Our target was the Sll0943 protein of cyanobacteria (Cyanophyceae), or possibly one domain of it.

Target sequence: MLKILQKLLIGVLTLCPSMALAGVPNGTWLSQPQIRFYASQNALDQVMKDIQSQGYRLVFLDFRGVADDVQEQISQQARNHNLIPIAWVQSPQYRRLTIEQIINEARHTDGLQVDDHFFANYSSRDFEYLANQYRKFIFCSIQPFQKNLVPRYGCNQIDVQCYTSPTFKQCLNLANQLNAVVSLYEKDTFKYREQIGGKNFNVFLWPYTNQRIYDTGNFR

The site on it combined helices, strands and loops, with many aromatic side chains set among polar and charged ones. Facing it was a helical minibinder of 89 residues.

Starting binder sequence: DLKKEIIELLVEIVNLSDGDKEEKEKKLNKAVDAFKELIKETGKSVFESYFDLAEAADKYFKENNIDKKTQDLVGGLIPLVAVKVYNEE

Computed backbone of the complex, before any changes:
């Protein structure tokens, strides 16, 4: 009796608060340890289904040390679940890549991401060359202090990283000025839900919503 | 080196038998505590430290000839450590 009532109450609470005030999930990230783990568990299809079921449209994929066939598989599983796979290029923080090598990181995806490390370490001419050579979706993610490094052309979507400073309100105002989405941690989506309103947001990073695999105590 | 200590604990967890759930949890808690200390010593964010740990794991695997199955399972535990620390914040 009591356990049934608790389950019903939880179900009612999850239905009631979701309708009018939630922001719109846009994208989330999978790091290379996660990709390798999900591949080892034959769970590439399931993880993409789970990401899609939470309302995301984009998935950013860190392919460092990931086998080529796994890169192709996870990208195709993303497409099978109406997600856009985007190569999460980690240069120069991992290893400084040529522009051609950056493009090659995206050989299995429908877009590529460059981020704050790229804009801190590559020139505007480097980005112009990238954009001229890569004729697919380019996602540009910046920290707020890098607002003046945003290229005039070539970014199909701009993301402002709203994880720390400045205040969330200041970060959101900057994102609005740039016609950008915001990225934040999962718990901040709830904390700032009224300020987000109906705006699109990215969540860094996926393991928050998939902790159930680990909580069942199965470490094989 | 704290990163090495964390990686060794995670390898030990993967090598324990399926029935050793209590011992796995003890080692996981030690790894979480070591990760908190790593963050304190470096001053980096939880997720910057997570990436440093993932990179250190790949180095450890090469230097110690760790088999692929163990590497992949340890790779699954690294995000769990980060999430546990993040949720306690």
């Amino acid at each position: 009796m009591l356990k049934i009532l608790q389950k019903l109450l939880i179900g009612v609470l999850t239905l009631c608060p979701s309708m009018a005030l939630a922001g719109v999930p846009n994208g989330t990230w999978l790091s290379q340890p996660q990709i390798r783990f999900y591949a080892s568990q034959n769970a590439l299809d399931q993880v993409m289904k789970d990401i899609q079921s939470q309302g995301y449209r984009l998935v950013f994929l860190d392919f460092r040390g990931v086998a080529d066939d796994v890169q192709e598989q996870i990208s195709q599983q993303a497409r099978n679940h109406n997600l856009i796979p985007i190569a999460w290029v980690q240069s120069p923080q991992y290893r400084r890549l040529t522009i051609e090598q950056i493009i090659n990181e995206a050989r299995h995806t429908d877009g590529l991401q460059v981020d704050d490390h790229f804009f801190a370490n590559y020139s505007s001419r480097d980005f112009e060359y990238l954009a001229n050579q890569y004729r697919k979706f380019i996602f540009c993610s910046i920290q707020p202090f890098q607002k003046n490094l945003v290229p005039r052309y070539g970014c199909n979507q701009i993301d402002v990283q709203c994880y720390t400073s400045p205040t969330f309100k200041q970060c959101l105002n900057l994102a609005n000025q740039l016609n950008a989405v915001v990225s934040l941690y999962e718990k901040d989506t709830f904390k700032y839900r009224e300020q987000i309103g109906g705006k699109n947001f990215n969540v860094f990073l996926w393991p928050y919503t998939n902790q159930r695999i680990y909580d069942t105590g199965n470490f094989r | 080196d704290l990163k090495k200590e964390i990686i060794e604990l995670l390898v030990e967890i993967v090598n324990l038998s399926d029935g050793d759930k209590e011992e796995k949890e003890k080692k996981l808690n030690k790894a979480v505590d070591a990760f908190k200390e790593l963050i304190k010593e470096t001053g980096k964010s939880v997720f910057e430290s997570y990436f440093d740990l993932a990179e250190a794991a790949d180095k450890y695997f090469k230097e110690n000839n760790i088999d692929k199955k163990t590497q992949d399972l340890v790779g699954g535990l690294i995000p769990l450590v980060a999430v546990k620390v993040y949720n306690e914040e």

One part of the target's site was a helical stretch carrying Pro33, Gln34, Arg36 and Phe37. Another brought together Trp88, Tyr185, Phe204, Leu205 and Pro207, a largely hydrophobic group. In each trial, a script mutated the best design so far, which we will call the baseline. All the structures and binding effects here came from computational prediction, and none was measured in a laboratory.

## Trial 1: D18N

We began in a binder loop, where Asp18 formed a salt bridge with the target's Arg220. The D18N mutant was predicted to bind about as well as the baseline, which stayed in place. The neutral asparagine only grazed the target's Gly217 and Arg220, so the salt bridge had probably contributed little.

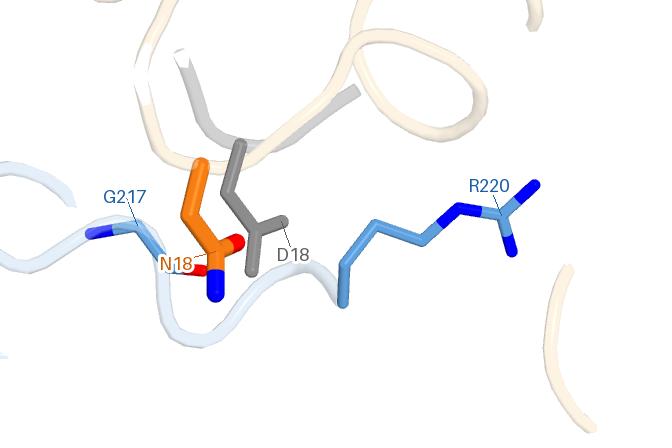
D18N beside Gly217 and Arg220, with the old side chain in gray, the new one in orange and the target's residues in blue. In every panel, a dashed line is a polar contact in that particular model; the discussion ignores those that don't recur across predictions.

## Trial 2: F51Y and Y86K

Two aromatic residues of the binder changed together. Phe51, in helix 3, lay against the target's Trp88 and Phe204, while Tyr86, in helix 4, met its Tyr185, Lys187 and Tyr208. The variant lost a great deal of predicted affinity and was dropped. It could not be placed reliably on the target. A hydroxyl in hydrophobic surroundings might have been responsible, or the loss of a ring at position 86, or both.

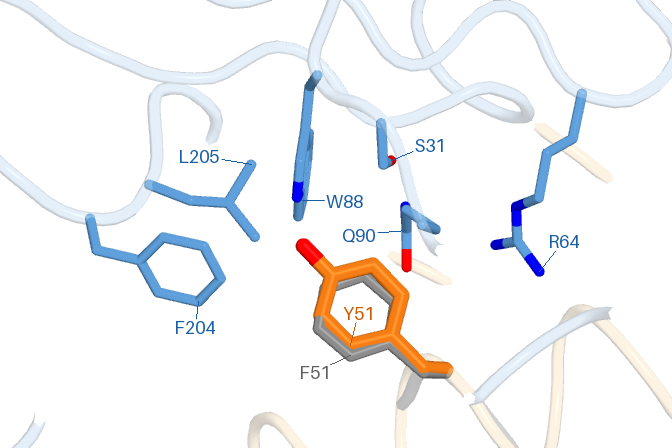
F51Y, laid onto the earlier design's pose, among target residues including Trp88, Phe204 and Leu205.

## Trial 3: K24M

In binder helix 2, Lys24 rested on the target's Phe219, and K24M gave it an uncharged side chain of similar length. Against the target, this variant was predicted to perform worse than the baseline, and it was set aside. Its binding arrangement was uncertain, so the contacts offered no explanation.

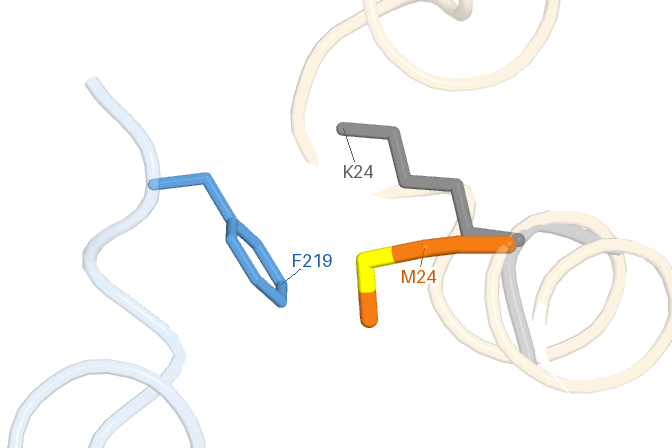
K24M next to the target's Phe219.

## Trial 4: V83S

Val83, in binder helix 4, touched the target's Tyr208. V83S made it smaller and polar, and left the binder about equally potent in the prediction, so the baseline did not change. Serine made only glancing contact with the target's Pro207, which suggested that valine's packing had been worth little.

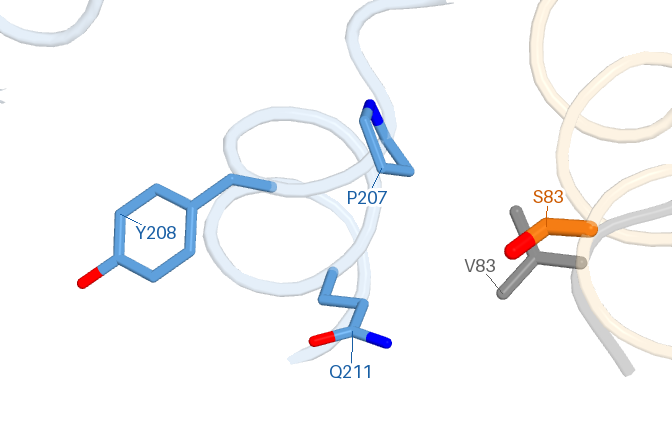
V83S with the target's Pro207, Tyr208 and Gln211.

## Trial 5: L73A

Also in helix 4, the binder's Leu73 brushed the target's Phe37, Gln41 and Phe219. For L73A, the computed result was a large loss in affinity, and leucine stayed. No dependable pose emerged. Such light contacts hardly explained the loss, although leucine may also have supported the binder's own fold.

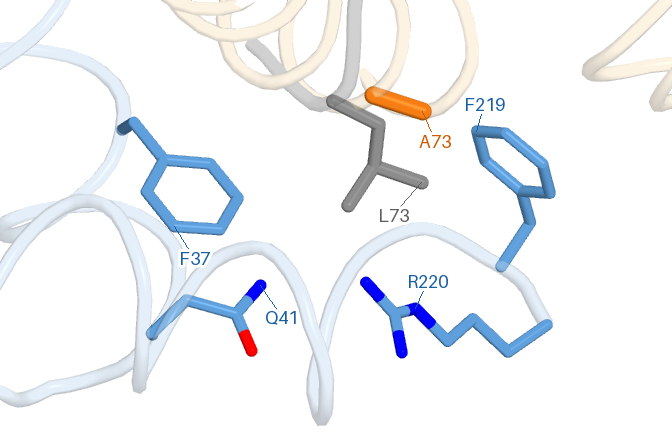
L73A near the target's Phe37, Gln41, Phe219 and Arg220.

## Trial 6: G76R

About a turn further along, the binder's Gly76 lay just within reach of the target's Phe37. The G76R mutant was expected to bind far less avidly than the baseline and was discarded. Its position on the target was unresolved. Glycine lets a helix approach another surface closely, and there was plausibly no room for a long, charged arginine.

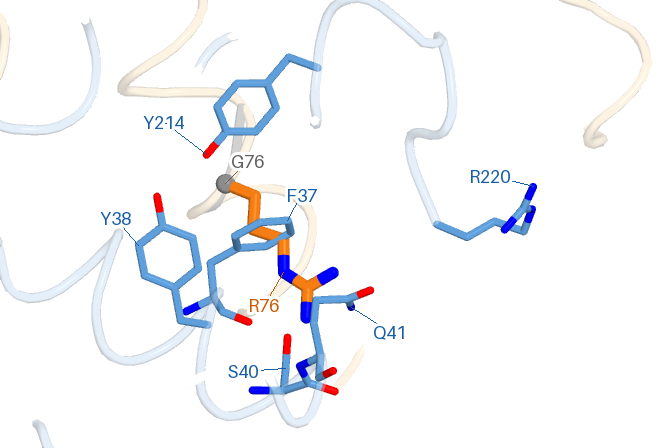
G76R, laid onto the earlier design's pose, with target residues including Phe37, Gln41 and Tyr214.

## Trial 7: V83F

The binder's Val83, still against the target's Tyr208, now became phenylalanine. The V83F variant gained predicted affinity and became the baseline. Its ring settled on the target's Leu205 and Pro207. Since serine had matched valine, the likely benefit was reach: the larger side chain covered hydrophobic surface that neither small one had used well.

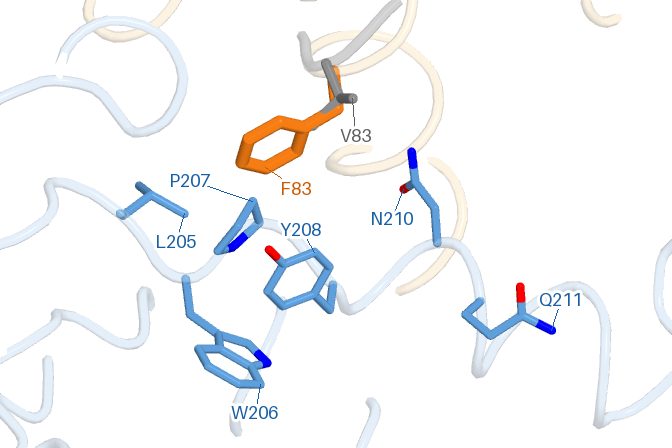
V83F facing target residues including Leu205, Pro207 and Tyr208.

## Trial 8: F47W and E55L

Both mutations fell in binder helix 3, where Phe47 contacted the target's Tyr185, Phe204 and Leu205, and Glu55 leaned on its Tyr94. Against the target, the modelled variant performed worse than the baseline and was not kept. Tryptophan retained the same partners, leucine found no lasting contact, and the binder's Pro79 picked up the target's Pro33. That cast suspicion on E55L, though this trial could not separate the two mutations.

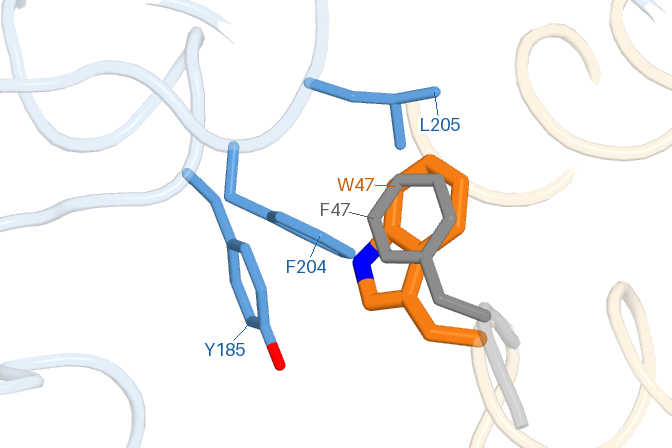
F47W against the target's Tyr185, Phe204 and Leu205.

## Trial 9: S45D

Ser45 sat in the binder loop before helix 3, with no consistent hold on the target. S45D was predicted to render the binder more potent, and it was carried forward. Aspartate formed a hydrogen bond with the target's Tyr185, while the binder's Lys24 lost one to the backbone of the target's Asn218. A carboxylate is a good acceptor for a tyrosine hydroxyl, which probably made the exchange worthwhile.

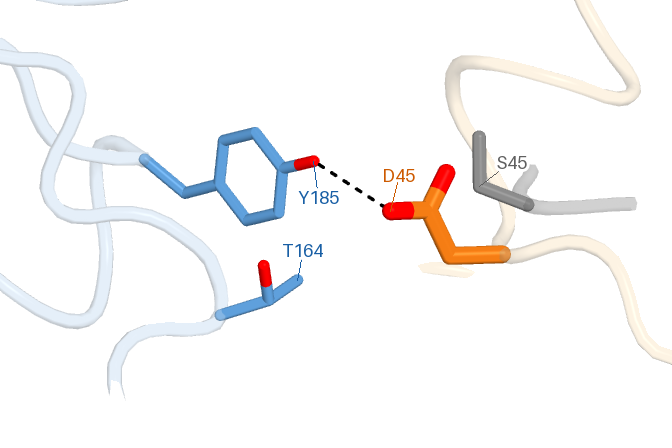
S45D beside the target's Thr164 and Tyr185.

## Trial 10: F51M

By now the binder's Phe51 touched the target's Ser31, Trp88, Phe204 and Leu205. For F51M, the prediction was a large gain in affinity, and this became the baseline.

Of those partners, methionine kept only Trp88. Elsewhere, however, the binder gained packing: Asp45 on the target's Tyr185, Ala54 on its Pro33, and Leu73 on its Phe37. Perhaps the rigid ring had propped the surfaces apart, and a slimmer, flexible side chain let them settle. That would also fit the earlier loss with the pair containing F51Y. Notice that judging this residue by its own contacts would have misled us.

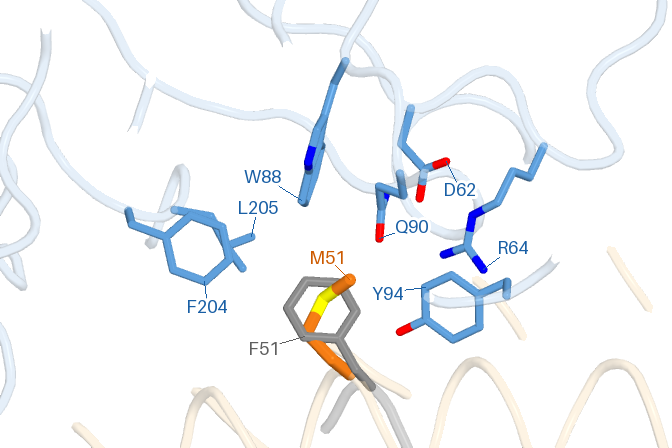
F51M among target residues including Trp88, Phe204 and Leu205.

## Trial 11: E55Y

In this baseline, the binder's Glu55 formed a salt bridge with the target's Arg64 and lay against its Tyr94. The E55Y mutant was predicted to bind much as the baseline did, so glutamate remained. Tyrosine packed against both partners and hydrogen-bonded to the target's Gln90. The binder's Asp58 took up a salt bridge with the target's Arg64, and its Phe83 reached the target's Thr209. These contacts apparently made up for the one lost, whereas leucine at this position had offered no contact of its own.

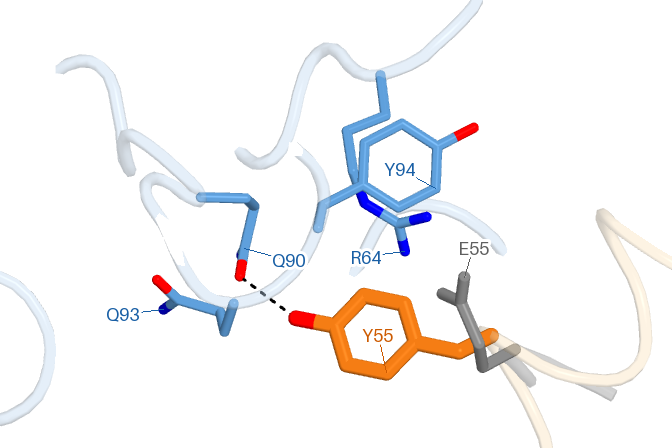
E55Y with the target's Arg64, Gln90, Gln93 and Tyr94.

## Trial 12: Y50E

Tyr50, in binder helix 3, hydrogen-bonded to the target's Ser31 and packed against both that residue and Leu205. The Y50E variant lost predicted affinity heavily and was rejected. Glutamate scarcely reached either partner. Some new packing appeared elsewhere, but the binder's Leu73 left the target's Phe37, and its Asn87 lost a backbone hydrogen bond to the target's Lys187. The ring had probably helped seat the whole interface, a job poorly suited to a charge beside leucine.

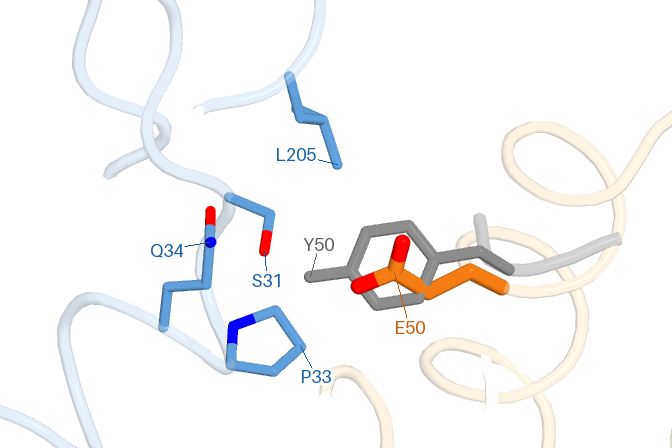
Y50E near the target's Ser31, Pro33, Gln34 and Leu205.

## Trial 13: D45V

The binder's Asp45 held the target's Tyr185 through both hydrogen bonding and packing, and D45V made it hydrophobic. Against the target, the variant was expected to perform worse than the baseline, which was retained. Valine hardly touched the tyrosine, and its side chain's inability to hydrogen-bond was the likely cost.

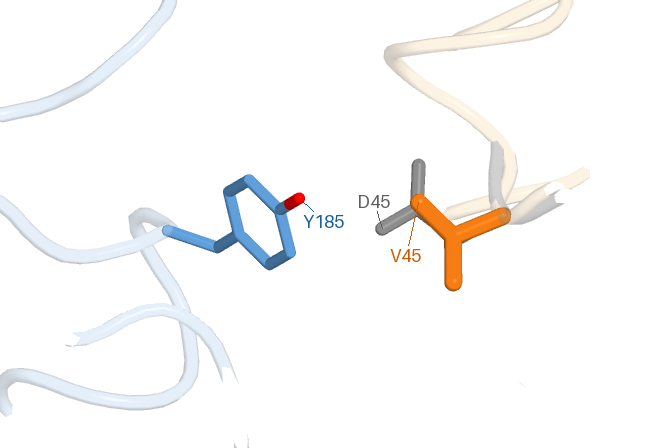
D45V next to the target's Tyr185.

## Trial 14: D45T

The same aspartate, partner to the target's Tyr185, next became threonine, which resembles valine in shape but carries a hydroxyl. D45T was predicted to render the binder less potent, so aspartate stayed. Threonine only skimmed the target's Thr164 and Tyr185. The binder's Phe47 also lost the target's Leu205, and its Gly76 lost a backbone hydrogen bond to the target's Tyr214. With serine, valine and threonine all behind aspartate, this position seemed to need the carboxylate's reach or charge.

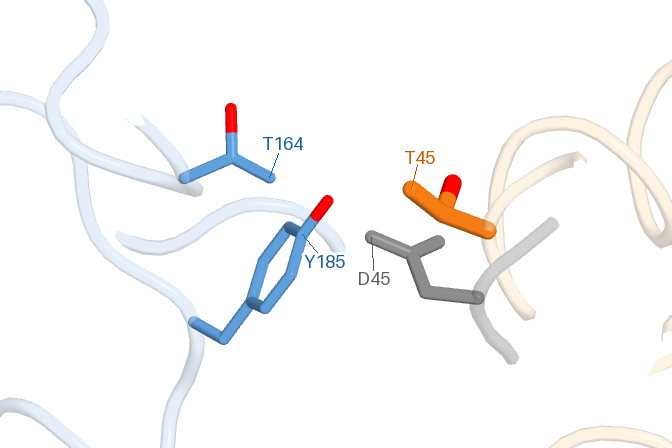
D45T beside the target's Thr164 and Tyr185.

## Trial 15: K3L and N87D

Lys3, in binder helix 1, had no regular contact with the target, while Asn87, in helix 4, hydrogen-bonded through its backbone to the target's Lys187. For the pair, the computed result was essentially no change in affinity, and neither was adopted. Leucine stayed out of the interface and aspartate kept the same bond. A backbone contact can survive a change of side chain, and the added negative charge brought no salt bridge.

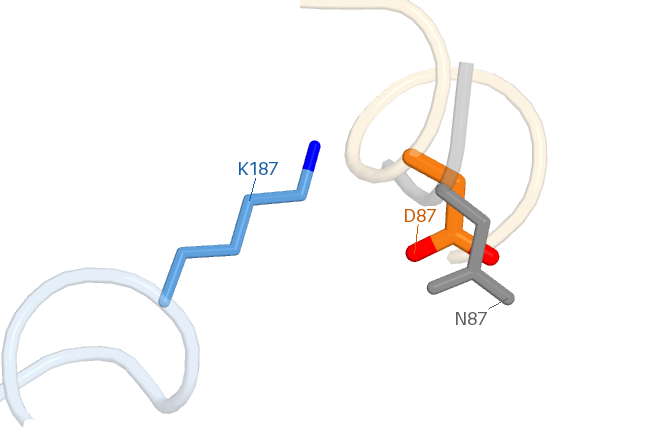
N87D with the target's Lys187.

## Trial 16: N65K and P79T

Asn65 lay in a binder loop without a stable target partner, and Pro79, in helix 4, rested on the target's Gln34. The double mutant was predicted to bind more avidly, and both mutations entered the baseline. Lysine found no steady partner either, while threonine kept Gln34 and added the target's Asn210. That contact, and perhaps relief of the strain proline puts on a helix, made P79T the likelier contributor, but neither mutation was tested alone.

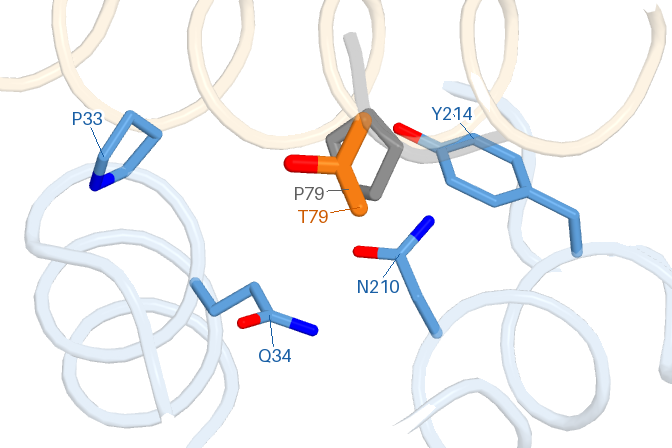
P79T among the target's Pro33, Gln34, Asn210 and Tyr214.

## Trial 17: A54L

Ala54, in binder helix 3, sat against the target's Pro33, and A54L enlarged this hydrophobic side chain. The variant lost much of its predicted affinity and was dropped. Leucine still touched Pro33, but the binder's Asp58 lost its salt bridge with the target's Arg36, and its Asp72 came away from the target's Ser40. The extra bulk probably acted as a wedge.

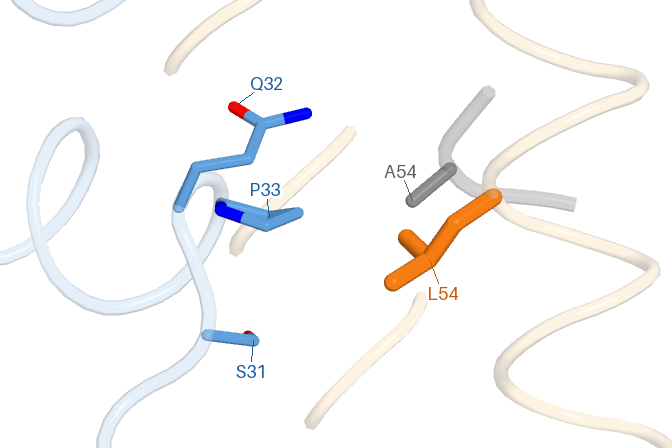
A54L facing the target's Ser31, Gln32 and Pro33.

## Trial 18: F47W and E89Q

F47W returned, now paired with a mutation at the binder's C terminus. Phe47 lay on the target's Tyr185, Phe204 and Leu205, and the backbone of the binder's Glu89 hydrogen-bonded to the target's Lys187. In the prediction, the variant performed on par with the baseline, which stood. Both new residues preserved those contacts. Position 47 thus seemed to accept either ring, adding to the suspicion that E55L had caused the loss in trial 8.

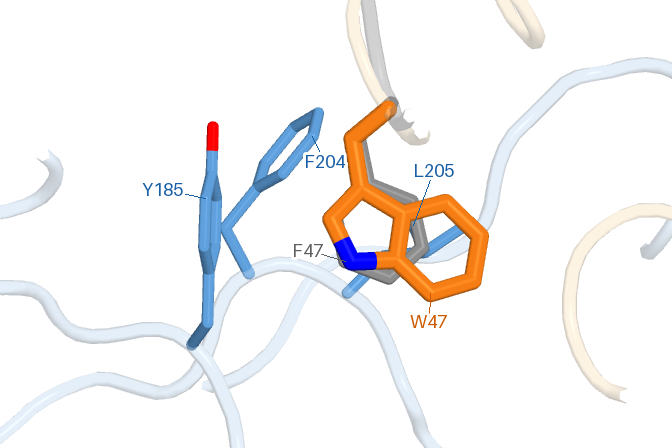
F47W with the target's Tyr185, Phe204 and Leu205.

## What the predictions favored

The best design overall came from trial 16. It carried S45D, F51M, N65K, P79T and V83F, had a confidently modelled interface, and was predicted to bind far better than the starting design.

Final binder sequence: DLKKEIIELLVEIVNLSDGDKEEKEKKLNKAVDAFKELIKETGKDVFESYMDLAEAADKYFKENKIDKKTQDLVGGLITLVAFKVYNEE

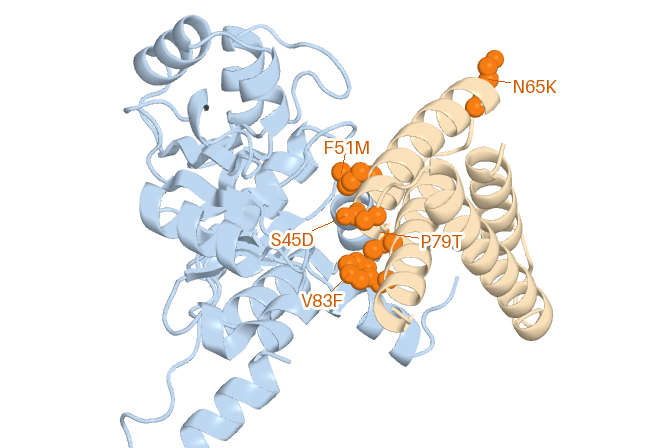
The whole final complex, with the target in pale blue, the binder in pale orange and the side chains that differ from the start as orange spheres.

So what did this target want? Binder helices 3 and 4 carried most of the interface, and the predictions favored rings around the target's Leu205: phenylalanine or apparently tryptophan at binder position 47, tyrosine at 50 and phenylalanine at 83. Against the target's Trp88, they strongly preferred flexible methionine to phenylalanine at 51. They also favored leucine at 73, by the target's Phe37, and threonine at 79, at least alongside lysine at 65.

Among polar contacts, the clearest preference was aspartate at binder position 45, paired with the target's Tyr185. Position 55 accepted glutamate or tyrosine, both of which engaged the target's Arg64 and Tyr94. The binder's Asp58, Gln71 and Asp72 surrounded the target's Arg36, and its Tyr86 held the target's Tyr185, Glu186 and Lys187, although no trial isolated their contributions.

The predictions argued against bulk at binder positions 54 and 76, against trimming Leu73, and against replacing Tyr50 with an acid. They also disfavored K24M and the combination of F51Y with Y86K, for less certain reasons. Overall, they favored a larger side chain where there was hydrophobic surface to reach, and a small or flexible one where the two proteins appeared to need room to close together.